# Antibody Fv against [Ribosomal protein bS18]-alanine N-acetyltransferase (Actinomycetota)

Target sequence: MPVTSATIRSMQWSDVESVVALEQQLFPVDAWSPEAFWAELALVPQTRCYIVAVDSHEQIVGYAGLFNAGSDADIQTVAVAPDAQGRGIGRLLLRSLLDTARSRGSSRVFLEVRSDNASAMAMYLAHGFEQLNVRRDYYAPGVDAVVMRLMVGHE

Starting antibody Fv (H: heavy chain, L: light chain, each numbered sequentially from its first residue): VH: QVQLVQSGAEVKKPGASVKVSCKASGYTFTGFYLHWVRQAPGQGLEWMGYIDTEGGTAEYNQKFKDRVTMTRDTSTSTVYMELSSLRSEDTAVYYCARVAPFGPGFAYWGQGTLVTVSS VL: DVVMTQSPLSLPVTLGQPASISCRSSQSFLNDDGGIFLHWFQQRPGQSPRRLIYKIFVLDSGVPDRFSGSGSGTDFTLKISRVEAEDVGVYYCSQGLQNPITFGGGTKVEIK

Folding the sequences together gives this model.
């Protein structure tokens, strides 16, 4: 699909209800609560960056979050509404977080992904993330925790 | 909201066995292993093992493998840890714990169960 | 087994002063850039452990930014930039990459 018309902006407290609804849809086993998102937003901009992707009708179709400290950053989440997947929104969110990491002086960006999330792994590999370590069967039999890293150059 | 609620404190004599329970709620029970970690008074944390809540198999720290048995009951979303041939050095608080779906490490801990072994 | 060695074991600190806790692993199972299963737990008196920092440097939700983690290879550090009364407790590092999962011996932080 060509690049969608979705735009990226900072997540605000008023977005949390919509974000939680998506979180519950996407992660029904262990969705974050509104309180967890509030706790993350309270740390923006010192050690956090949270963003949303918004379509032409002002609907939140995705969200993402970054932790940063010193030269290291960690991608906390990148999530796209099921009806909006496959339209490049995940890449838009990821690139925005990576730009933020660069601007804040990060030289390394890390993330963890479940081994059974092939779509997410493919996106991260395509952006230059490399697999560093695997904790086998970490979540369940055959479901590993895969840690990936991107080395970030300043441009 | 993930919760891990453990059974109450126990007092046992040396040579006996104890069975501690951990009831999980707020998530799909079979989607995550449950681990056990103990802490003797004034001492640090010691990992005992985990149970595969779906299949019922367990992996134990070799230190305990001859004395520990972990089981689960999927109908009640509960895991059990049984430690046999108790000694005074087994006096400890026993915790169940679960990893987070995002970000590794034990994000969720039960409240702990004090097991006292005294002659 | 991977042995996690913490120092100091006891750390009395004046309120408002910095604190630094060292953790060393007996094996370099973590590569230079990927100590992804090296975590820090805080245990306040009478409470269950609480995950404080995961993946060397990532603060858990609700953890104030006066806490920081760093390190690579076999050497890792937890820092508190300004110790507050609520920071009293025992801090443990942990490795979760290789079974058995192992913890450092703990560092007791107390206000003097």
């Amino acid at each position: 699909m060509p690049v969608t018309s979705a735009t990226i902006r900072s997540m605000q407290w008023s977005d949390v209800e919509s974000v939680v609804a998506l979180e519950q849809q996407l992660f029904p086993v262990d969705a974050w609560s509104p309180e967890a998102f509030w706790a993350e937003l309270a740390l923006v901009p010192q050690t956090r960056c949270y963003i949303v992707a918004v379509d032409s009708h002002e609907q939140i179709v995705g969200y993402a979050g970054l932790f940063n400290a010193g030269s290291d950053a960690d991608i906390q989440t990148v999530a796209v509404a099921p009806d909006a997947q496959g339209r490049g929104i995940g890449r838009l969110l990821l690139r925005s977080l990576l730009d933020t990491a660069r601007s804040r002086g990060s030289s390394r960006v890390f993330l963890e992904v479940r081994s059974d999330n092939a779509s997410a792994m493919a996106m991260y590999l395509a952006h230059g993330f490399e697999q560093l370590n695997v904790r086998r069967d970490y979540y369940a039999p055959g479901v590993d925790a895969v840690v990936m890293r991107l080395m970030v150059g300043h441009e | 909201q993930v919760q891990l609620v453990q059974s109450g404190a126990e007092v046992k004599k040396p040579g006996a066995s104890v069975k501690v329970s951990c009831k999980a709620s707020g998530y799909t029970f079979t989607g995550f292993y449950l681990h056990w970690v103990r802490q003797a008074p004034g001492q640090g944390l010691e990992w005992m093992g985990y149970i595969d809540t779906e299949g019922g198999t367990a992996e134990y720290n070799q230190k305990f493998k001859d004395r520990v048995t972990m089981t689960r009951d999927t109908s009640t979303s509960t895991v059990y840890m049984e430690l046999s041939s108790l000694r005074s050095e087994d006096t400890a608080v026993y915790y169940c714990a679960r990893v987070a779906p995002f970000g590794p490490g034990f994000a969720y801990w039960g409240q702990g169960t004090l097991v006292t072994v005294s002659s | 087994d991977v042995v996690m060695t913490q120092s100091p074991l006891s750390l009395p600190v004046t309120l408002g002063q910095p604190a630094s806790i060292s953790c060393r692993s007996s094996q370099s199972f973590l590569n230079d850039d990927g100590g992804i299963f090296l975590h820090w737990f805080q245990q306040r008196p009478g409470q269950s452990p609480r995950r404080l920092i995961y993946k060397i440097f990532v603060l858990d939700s609700g953890v104030p930014d006066r806490f920081s983690g760093s390190g690579s290879g076999t050497d890792f550090t937890l820092k508190i930039s300004r110790v507050e009364a609520e920071d009293v407790g025992v801090y443990y590092c942990s490795q979760g990459l290789q079974n058995p999962i192992t913890f450092g011996g703990g560092t007791k932080v107390e206000i003097k």

The structures and the effects on binding described here all come from computer prediction; they are reasonable guesses, and nothing was measured.

## CDR-H3 and its light-chain neighbors

Trial 1 made the substitution H:V99L, in CDR-H3. It was predicted to weaken binding relative to the starting design, which therefore stayed the working design. Valine had packed against the target's Y138, and the longer leucine did the same. Elsewhere, H:F32 exchanged Y139 for D30, H:F102 gained W32, and L:D33 and L:F37 lost their packing on F110 and A145. With the direct contact kept and the other changes mixed, the contacts give no clear reason for the result.

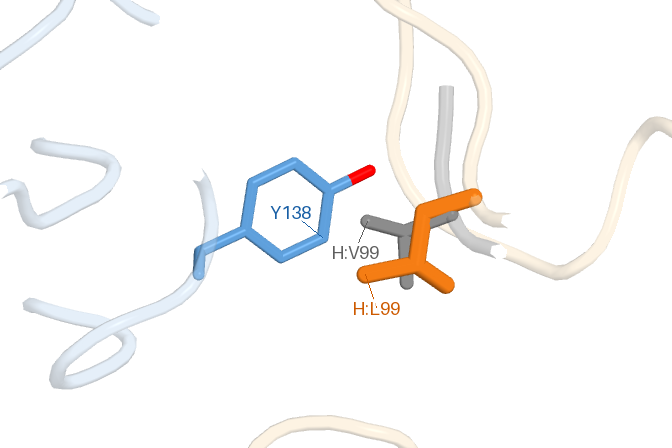
Close-up of H:V99L beside the target's Y138, with the old side chain in gray, the new one in orange and the target's residues in blue. Here and below, any dashes link polar atoms that lie close in one sampled model; some don't hold up in repeat predictions, and the text doesn't count them.

Trial 2 combined H:P104W in CDR-H3 + L:N31W in CDR-L1 + L:Q98D in CDR-L3. Together they were expected to reduce affinity, and the working design was kept. H:P104 had packed on the target's E112 and Y138; tryptophan kept both, added a hydrogen bond to E112 and reached R135, A145 and V147. L:W31 packed on L132 and N133, which asparagine had only grazed. Against this, L:D98 lost a light touch on R135, L:N99 lost its hydrogen bond to R135, and L:F37 let go of A145 and V147. The new aromatic contacts may have come at the expense of existing ones, but the trial cannot say which substitution was responsible.

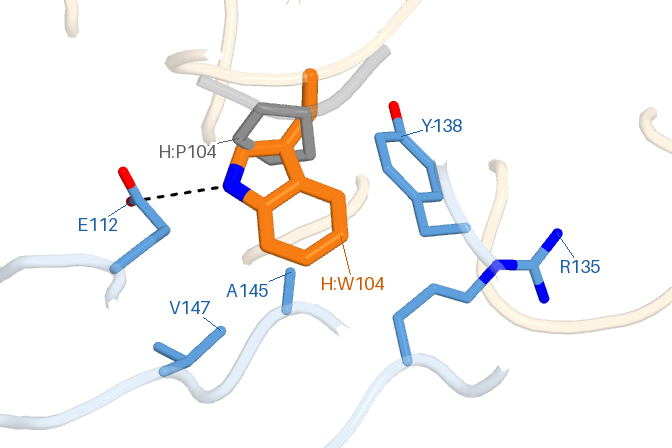
Close-up of H:P104W with the target's E112, R135, Y138, A145 and V147.

## CDR-L1 and CDR-L2 at the strands

Trial 3 made the substitution L:I36R, in CDR-L1. A predicted loss followed, so the working design did not change. Isoleucine had packed on the target's V147. Arginine still did, and it added F110 along with salt bridges to D74 and E112. Meanwhile H:F32 moved its packing from Y139 to D30, and the backbone hydrogen bond from H:G103 to E112 disappeared. On paper the new charge pairs look favorable, so the local contacts do not explain the weaker prediction.

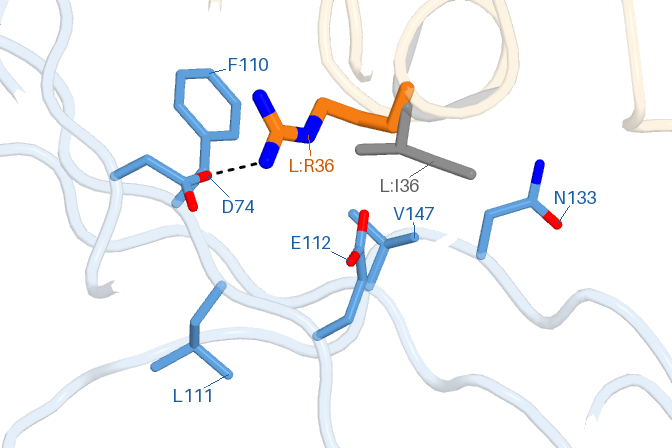
Close-up of L:I36R with the target's D74, F110, L111, E112, N133 and V147.

Trial 4 made the substitution L:K55Y, in CDR-L2. It was predicted to weaken binding and was not carried forward. Lysine had formed a salt bridge with the target's D74. Tyrosine instead packed on E112 and V147 and hydrogen-bonded to E112, while L:F37 lost its packing on A145. A likely reason is the missing positive charge, since neutral tyrosine cannot replace the salt bridge to D74.

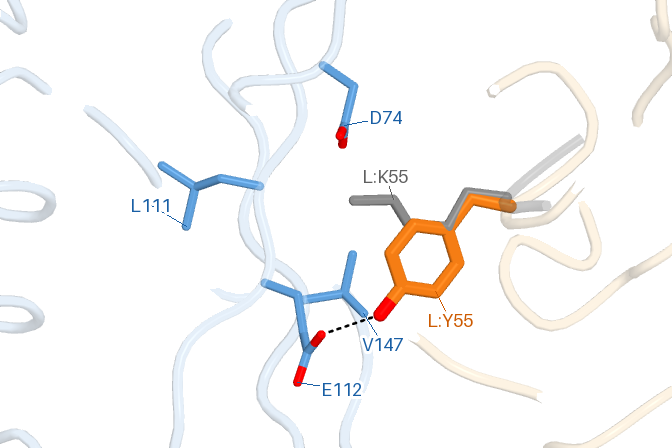
Close-up of L:K55Y with the target's D74, L111, E112 and V147.

Trial 5 made the substitution L:F57S, also in CDR-L2. It was expected to hurt binding badly, and the working design stood. The phenylalanine had packed on the target's F67, D72, A73 and F110. With serine, the prediction no longer settled on a reliable placement of the antibody, so no new contacts can be read. Serine is small and polar, and probably could not replace the broad nonpolar surface of the phenyl ring.

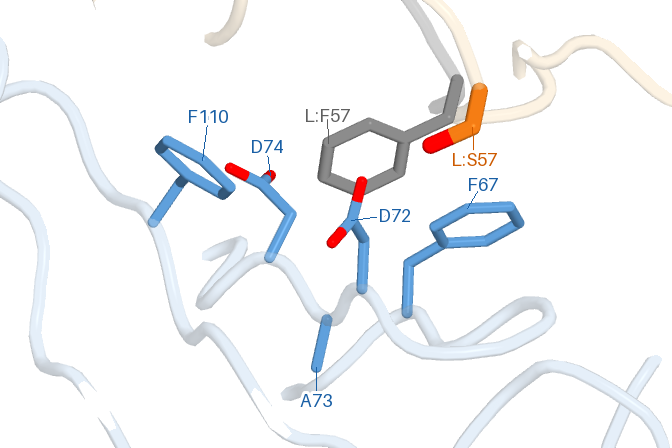
Close-up of L:F57S with the target's F67, D72, A73, D74 and F110.

## CDR-H3 and all three light-chain loops

Trial 6 combined H:F102L + H:P104D in CDR-H3 + L:F37L in CDR-L1. The set was predicted to weaken binding by a large margin and was dropped. Before the change, H:F102 packed on the target's F27, H:P104 on E112 and Y138, and L:F37 on R135, A145 and V147. Afterward the antibody had no trustworthy placement. Putting an aspartate near E112 brings like charges together, which may have contributed, but two aromatic rings were lost at the same time and the effects cannot be separated.

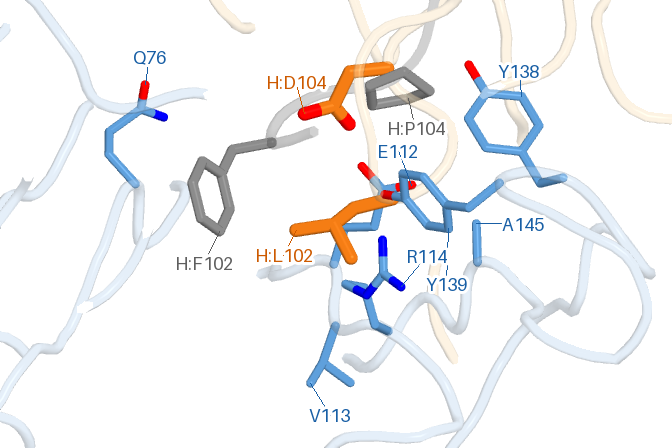
Close-up of H:F102L and H:P104D, laid onto the earlier design's pose, with the target's Q76, E112, V113, R114, Y138, Y139 and A145.

Trial 7 made the substitution L:G34I, in CDR-L1. It was expected to reduce affinity, leaving the working design in place. Glycine had made a hydrogen bond to the target's N133 through its backbone. No dependable pose emerged with isoleucine, so the fate of that bond is unknown. One plausible cause is bulk, because the substitution put a branched side chain where there had been none.

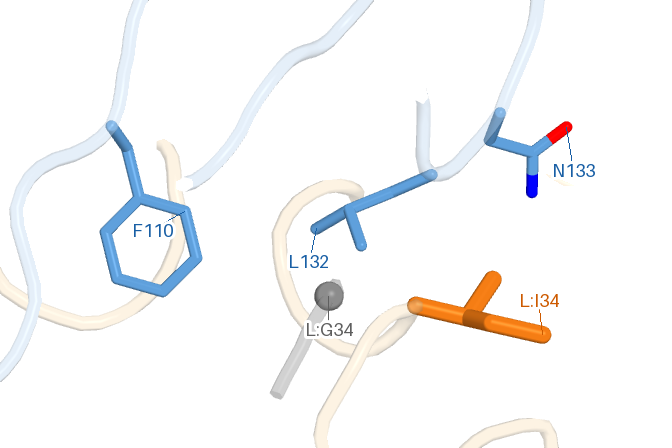
Close-up of L:G34I with the target's F110, L132 and N133.

Trial 8 made the substitution L:K55N, at the CDR-L2 position already tried as tyrosine. The outcome was a predicted loss, and lysine was retained. The lysine's salt bridge to the target's D74 was again what stood to be lost. The model was unsure where the asparagine version would sit, so replacement contacts cannot be described. Like tyrosine, asparagine carries no positive charge to pair with D74, which probably counted against it.

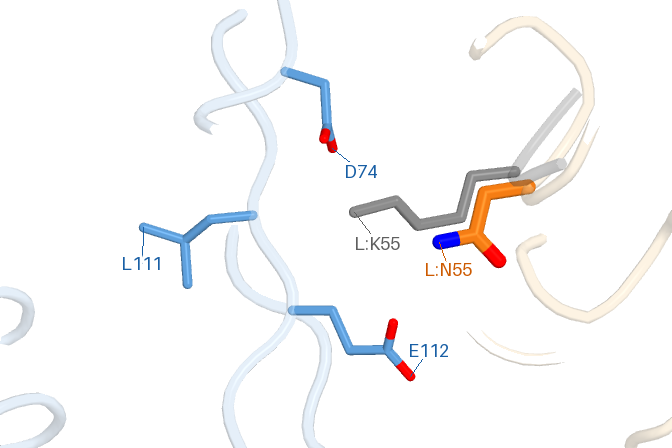
Close-up of L:K55N with the target's D74, L111 and E112.

Trial 9 made the substitution L:N99R, in CDR-L3. It was predicted to weaken binding greatly, and the working design was unchanged. Asparagine had hydrogen-bonded to the target's R135. The arginine version gave no pose that could be relied on. Placing a second positive charge near R135 probably introduced repulsion where a neutral polar side chain had been accommodated.

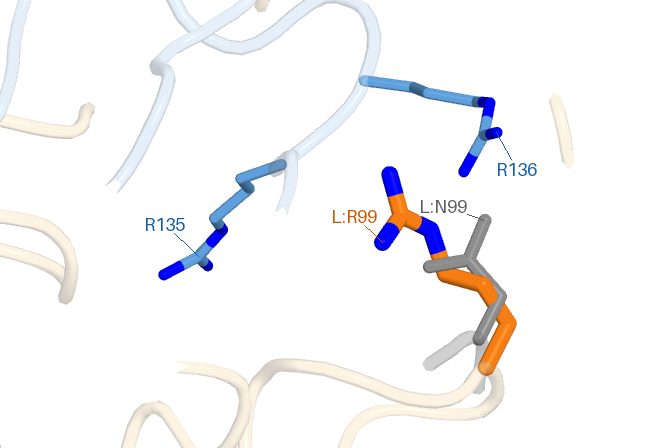
Close-up of L:N99R with the target's R135 and R136.

## CDR-L1 and CDR-H1

Trial 10 made the substitution L:I36T, at the CDR-L1 position tried earlier as arginine. It was predicted to strengthen binding and became the new working design. Isoleucine's packing on the target's V147 gave way to a light touch on N133. H:F32 now packed on D30 rather than Y139, and H:F102 gained W32. Packing between H:D52 and P141 was lost, as was the backbone hydrogen bond from H:P101 to Y139. The contacts listed do not account for the gain. Threonine is smaller and more polar than isoleucine, but that alone is a weak explanation.

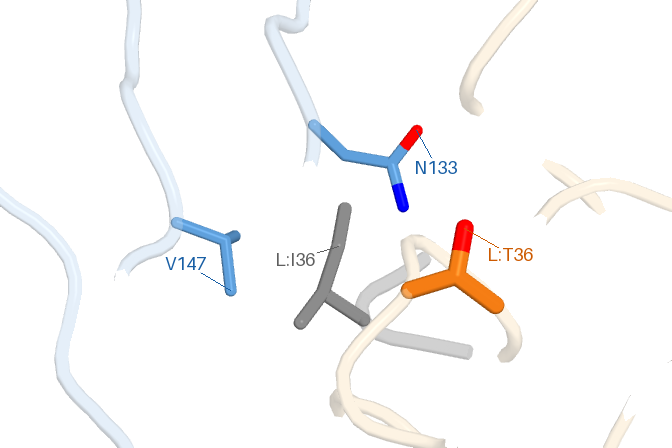
Close-up of L:I36T with the target's N133 and V147.

Trial 11 made the substitution H:G31F, in CDR-H1. It was expected to hurt binding severely, so the design carrying L:T36 remained the one to beat. The glycine had no steady contact with the target, and the phenylalanine version could not be placed with confidence. The bulky ring may not have fitted there, though no contact in the model shows this directly.

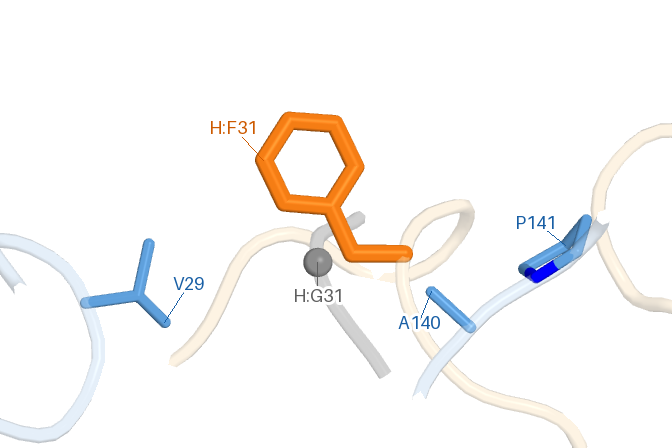
Close-up of H:G31F with the target's V29, A140 and P141.

## CDR-H3 and the light chain's aromatic anchor

Trial 12 combined H:P101F in CDR-H3 + L:T36I in CDR-L1 + L:F57S in CDR-L2. A large predicted loss resulted, and none of the three was carried forward. In the working design, H:P101 packed on the target's D30, L:T36 brushed N133, and L:F57 packed on F67, D72, A73, D74 and F110. The combination left the antibody without a credible pose. L:F57S had already been predicted to be very damaging by itself, so it probably contributed here; the shares of the other two remain unknown.

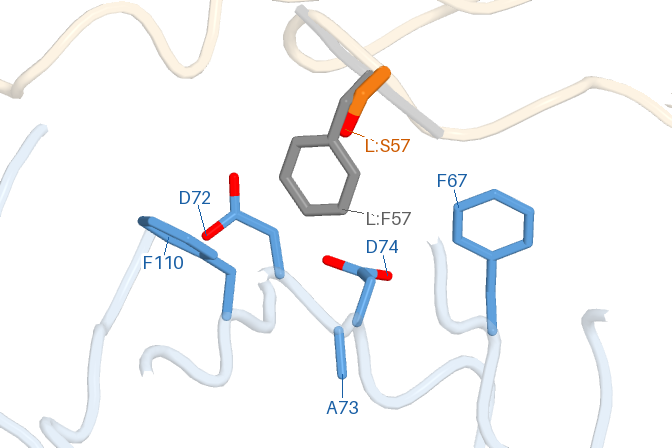
Close-up of L:F57S, laid onto the earlier design's pose, with the target's F67, D72, A73, D74 and F110.

Trial 13 made the substitution L:F57K. It was predicted to weaken binding sharply, and phenylalanine stayed. The ring's packing on the target's F67, D72, A73, D74 and F110 was at stake, and the lysine version yielded no firm placement. Although D72 and D74 are acidic, a flexible charged chain probably could not replace an aromatic ring beside F67 and F110.

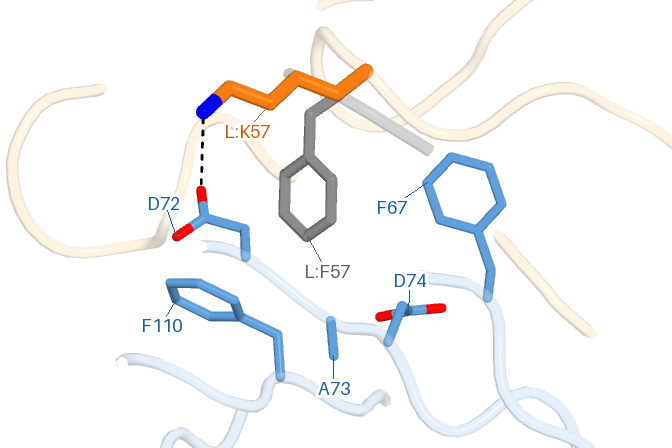
Close-up of L:F57K with the target's F67, D72, A73, D74 and F110.

## CDR-H1 and CDR-H3 at the acidic loop

Trial 14 combined H:F32L in CDR-H1 + H:P101R in CDR-H3 + L:L30S in CDR-L1. Together they were expected to enhance affinity, and all three entered the working design. H:P101 had packed on the target's D30. Arginine kept that packing, added F27, formed a salt bridge with E23 and made a backbone hydrogen bond to D30. H:L32 kept D30 but lost V29, while H:T28 gained a backbone-to-backbone hydrogen bond with V29. L:S30 still brushed N133 but no longer touched L132. A positive charge suits the acidic E23, which may help explain the gain, but no trial isolated H:P101R from its partners.

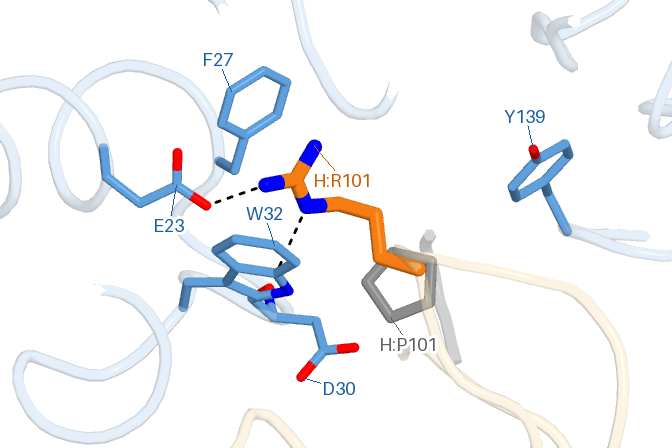
Close-up of H:P101R with the target's E23, F27, D30, W32 and Y139.

Trial 15 made the substitution H:F102I, in CDR-H3. It was predicted to strengthen binding and was adopted into the working design. Phenylalanine had packed on the target's W32, and isoleucine did too. The one listed gain was packing of the neighboring H:P104 on E112. Isoleucine remains nonpolar, which suits W32, but the contacts give only a thin account of why it was preferred.

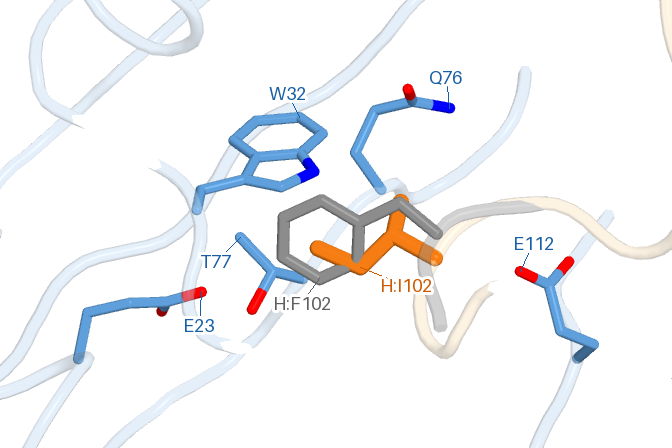
Close-up of H:F102I with the target's E23, W32, Q76, T77 and E112.

Trial 16 combined H:I102K in CDR-H3 + L:S30D + L:D33P in CDR-L1. The trio was expected to reduce affinity and was set aside. H:K102 still packed on the target's W32 and gained a salt bridge with E40 and a hydrogen bond to Q76, but its charge also lay close to R48. L:D30 lost the light touch on N133, and L:P33 kept only loose contact with R108 and R149 in place of a backbone hydrogen bond to R108. The backbone bond from H:G103 to E112 was lost too, while L:T36 gained packing on V147. Repulsion between H:K102 and R48 may have played a part, but the three substitutions were never separated.

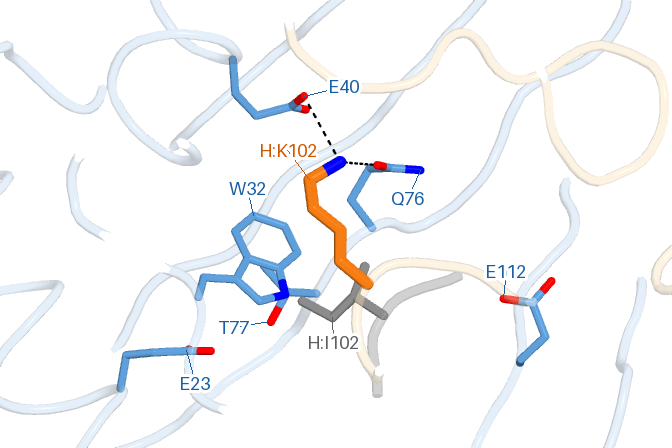
Close-up of H:I102K with the target's E23, W32, E40, Q76, T77 and E112.

## CDR-L2 at the strands

Trial 17 made the substitution L:F57V. It was predicted to weaken binding, and the working design was retained. Phenylalanine's packing on the target's F67, D72, A73, D74 and F110 shrank to a light touch on F67 and D72. H:Y33 gained a hydrogen bond to the backbone of D137 and L:K55 gained packing on E112, but the backbone bonds from H:G103 to E112 and from H:G105 to Y138 were lost, as was L:F37's packing on N133. Valine is nonpolar but probably too small to cover the same surface.

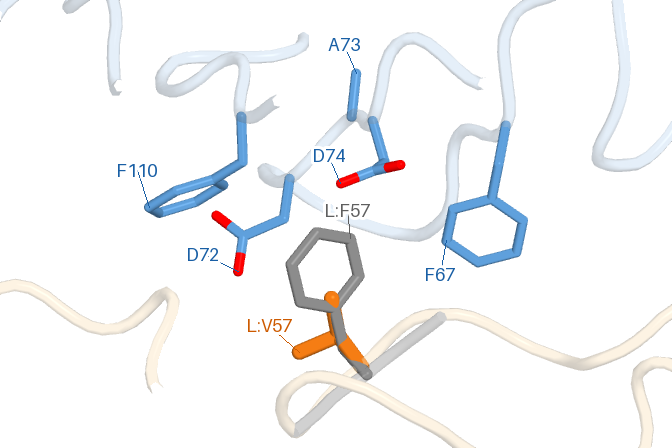
Close-up of L:F57V with the target's F67, D72, A73, D74 and F110.

## The final design

The best design overall was the one from trial 15. It carries H:F32L + H:P101R + H:F102I + L:L30S + L:I36T and is predicted to bind far more strongly than the start.

Final design: VH: QVQLVQSGAEVKKPGASVKVSCKASGYTFTGLYLHWVRQAPGQGLEWMGYIDTEGGTAEYNQKFKDRVTMTRDTSTSTVYMELSSLRSEDTAVYYCARVARIGPGFAYWGQGTLVTVSS VL: DVVMTQSPLSLPVTLGQPASISCRSSQSFSNDDGGTFLHWFQQRPGQSPRRLIYKIFVLDSGVPDRFSGSGSGTDFTLKISRVEAEDVGVYYCSQGLQNPITFGGGTKVEIK

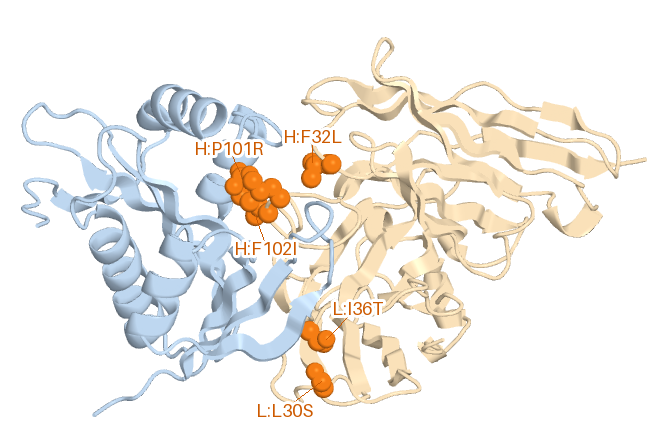
The whole final complex, with the target in pale blue, the binder in pale orange and the side chains that differ from the start as orange spheres.

## What this target wants from a binder

The predictions most clearly favor a large aromatic side chain at L:57, over the target's F67, A73 and F110. Serine, lysine and valine were each predicted to be worse there, so small, polar or charged replacements are best avoided. At L:55 they favor a positive charge facing D74, since both neutral replacements lost ground. At L:99, beside R135, they favor neutral asparagine over arginine.

In CDR-H3, an arginine at H:101 is a promising partner for the acidic E23, though its benefit was only seen alongside two other substitutions. At H:102, next to W32, isoleucine was favored over phenylalanine; leucine and lysine appeared only in losing combinations, so neither is ruled out on its own. H:V99 was preferred to leucine against Y138. H:P104, near E112 and Y138, and L:F37, on the strand residues around R135 and V147, sit in well-packed places, but their replacements were never tested alone.

The predictions also favor leaving the glycines at H:31 and L:34 free of bulky side chains. At L:36 they favor threonine over isoleucine and arginine, for reasons the contacts do not reveal. That position carries a wider caution: arginine gained salt bridges there and was still predicted to bind less well, so adding contacts is no guarantee of a better design.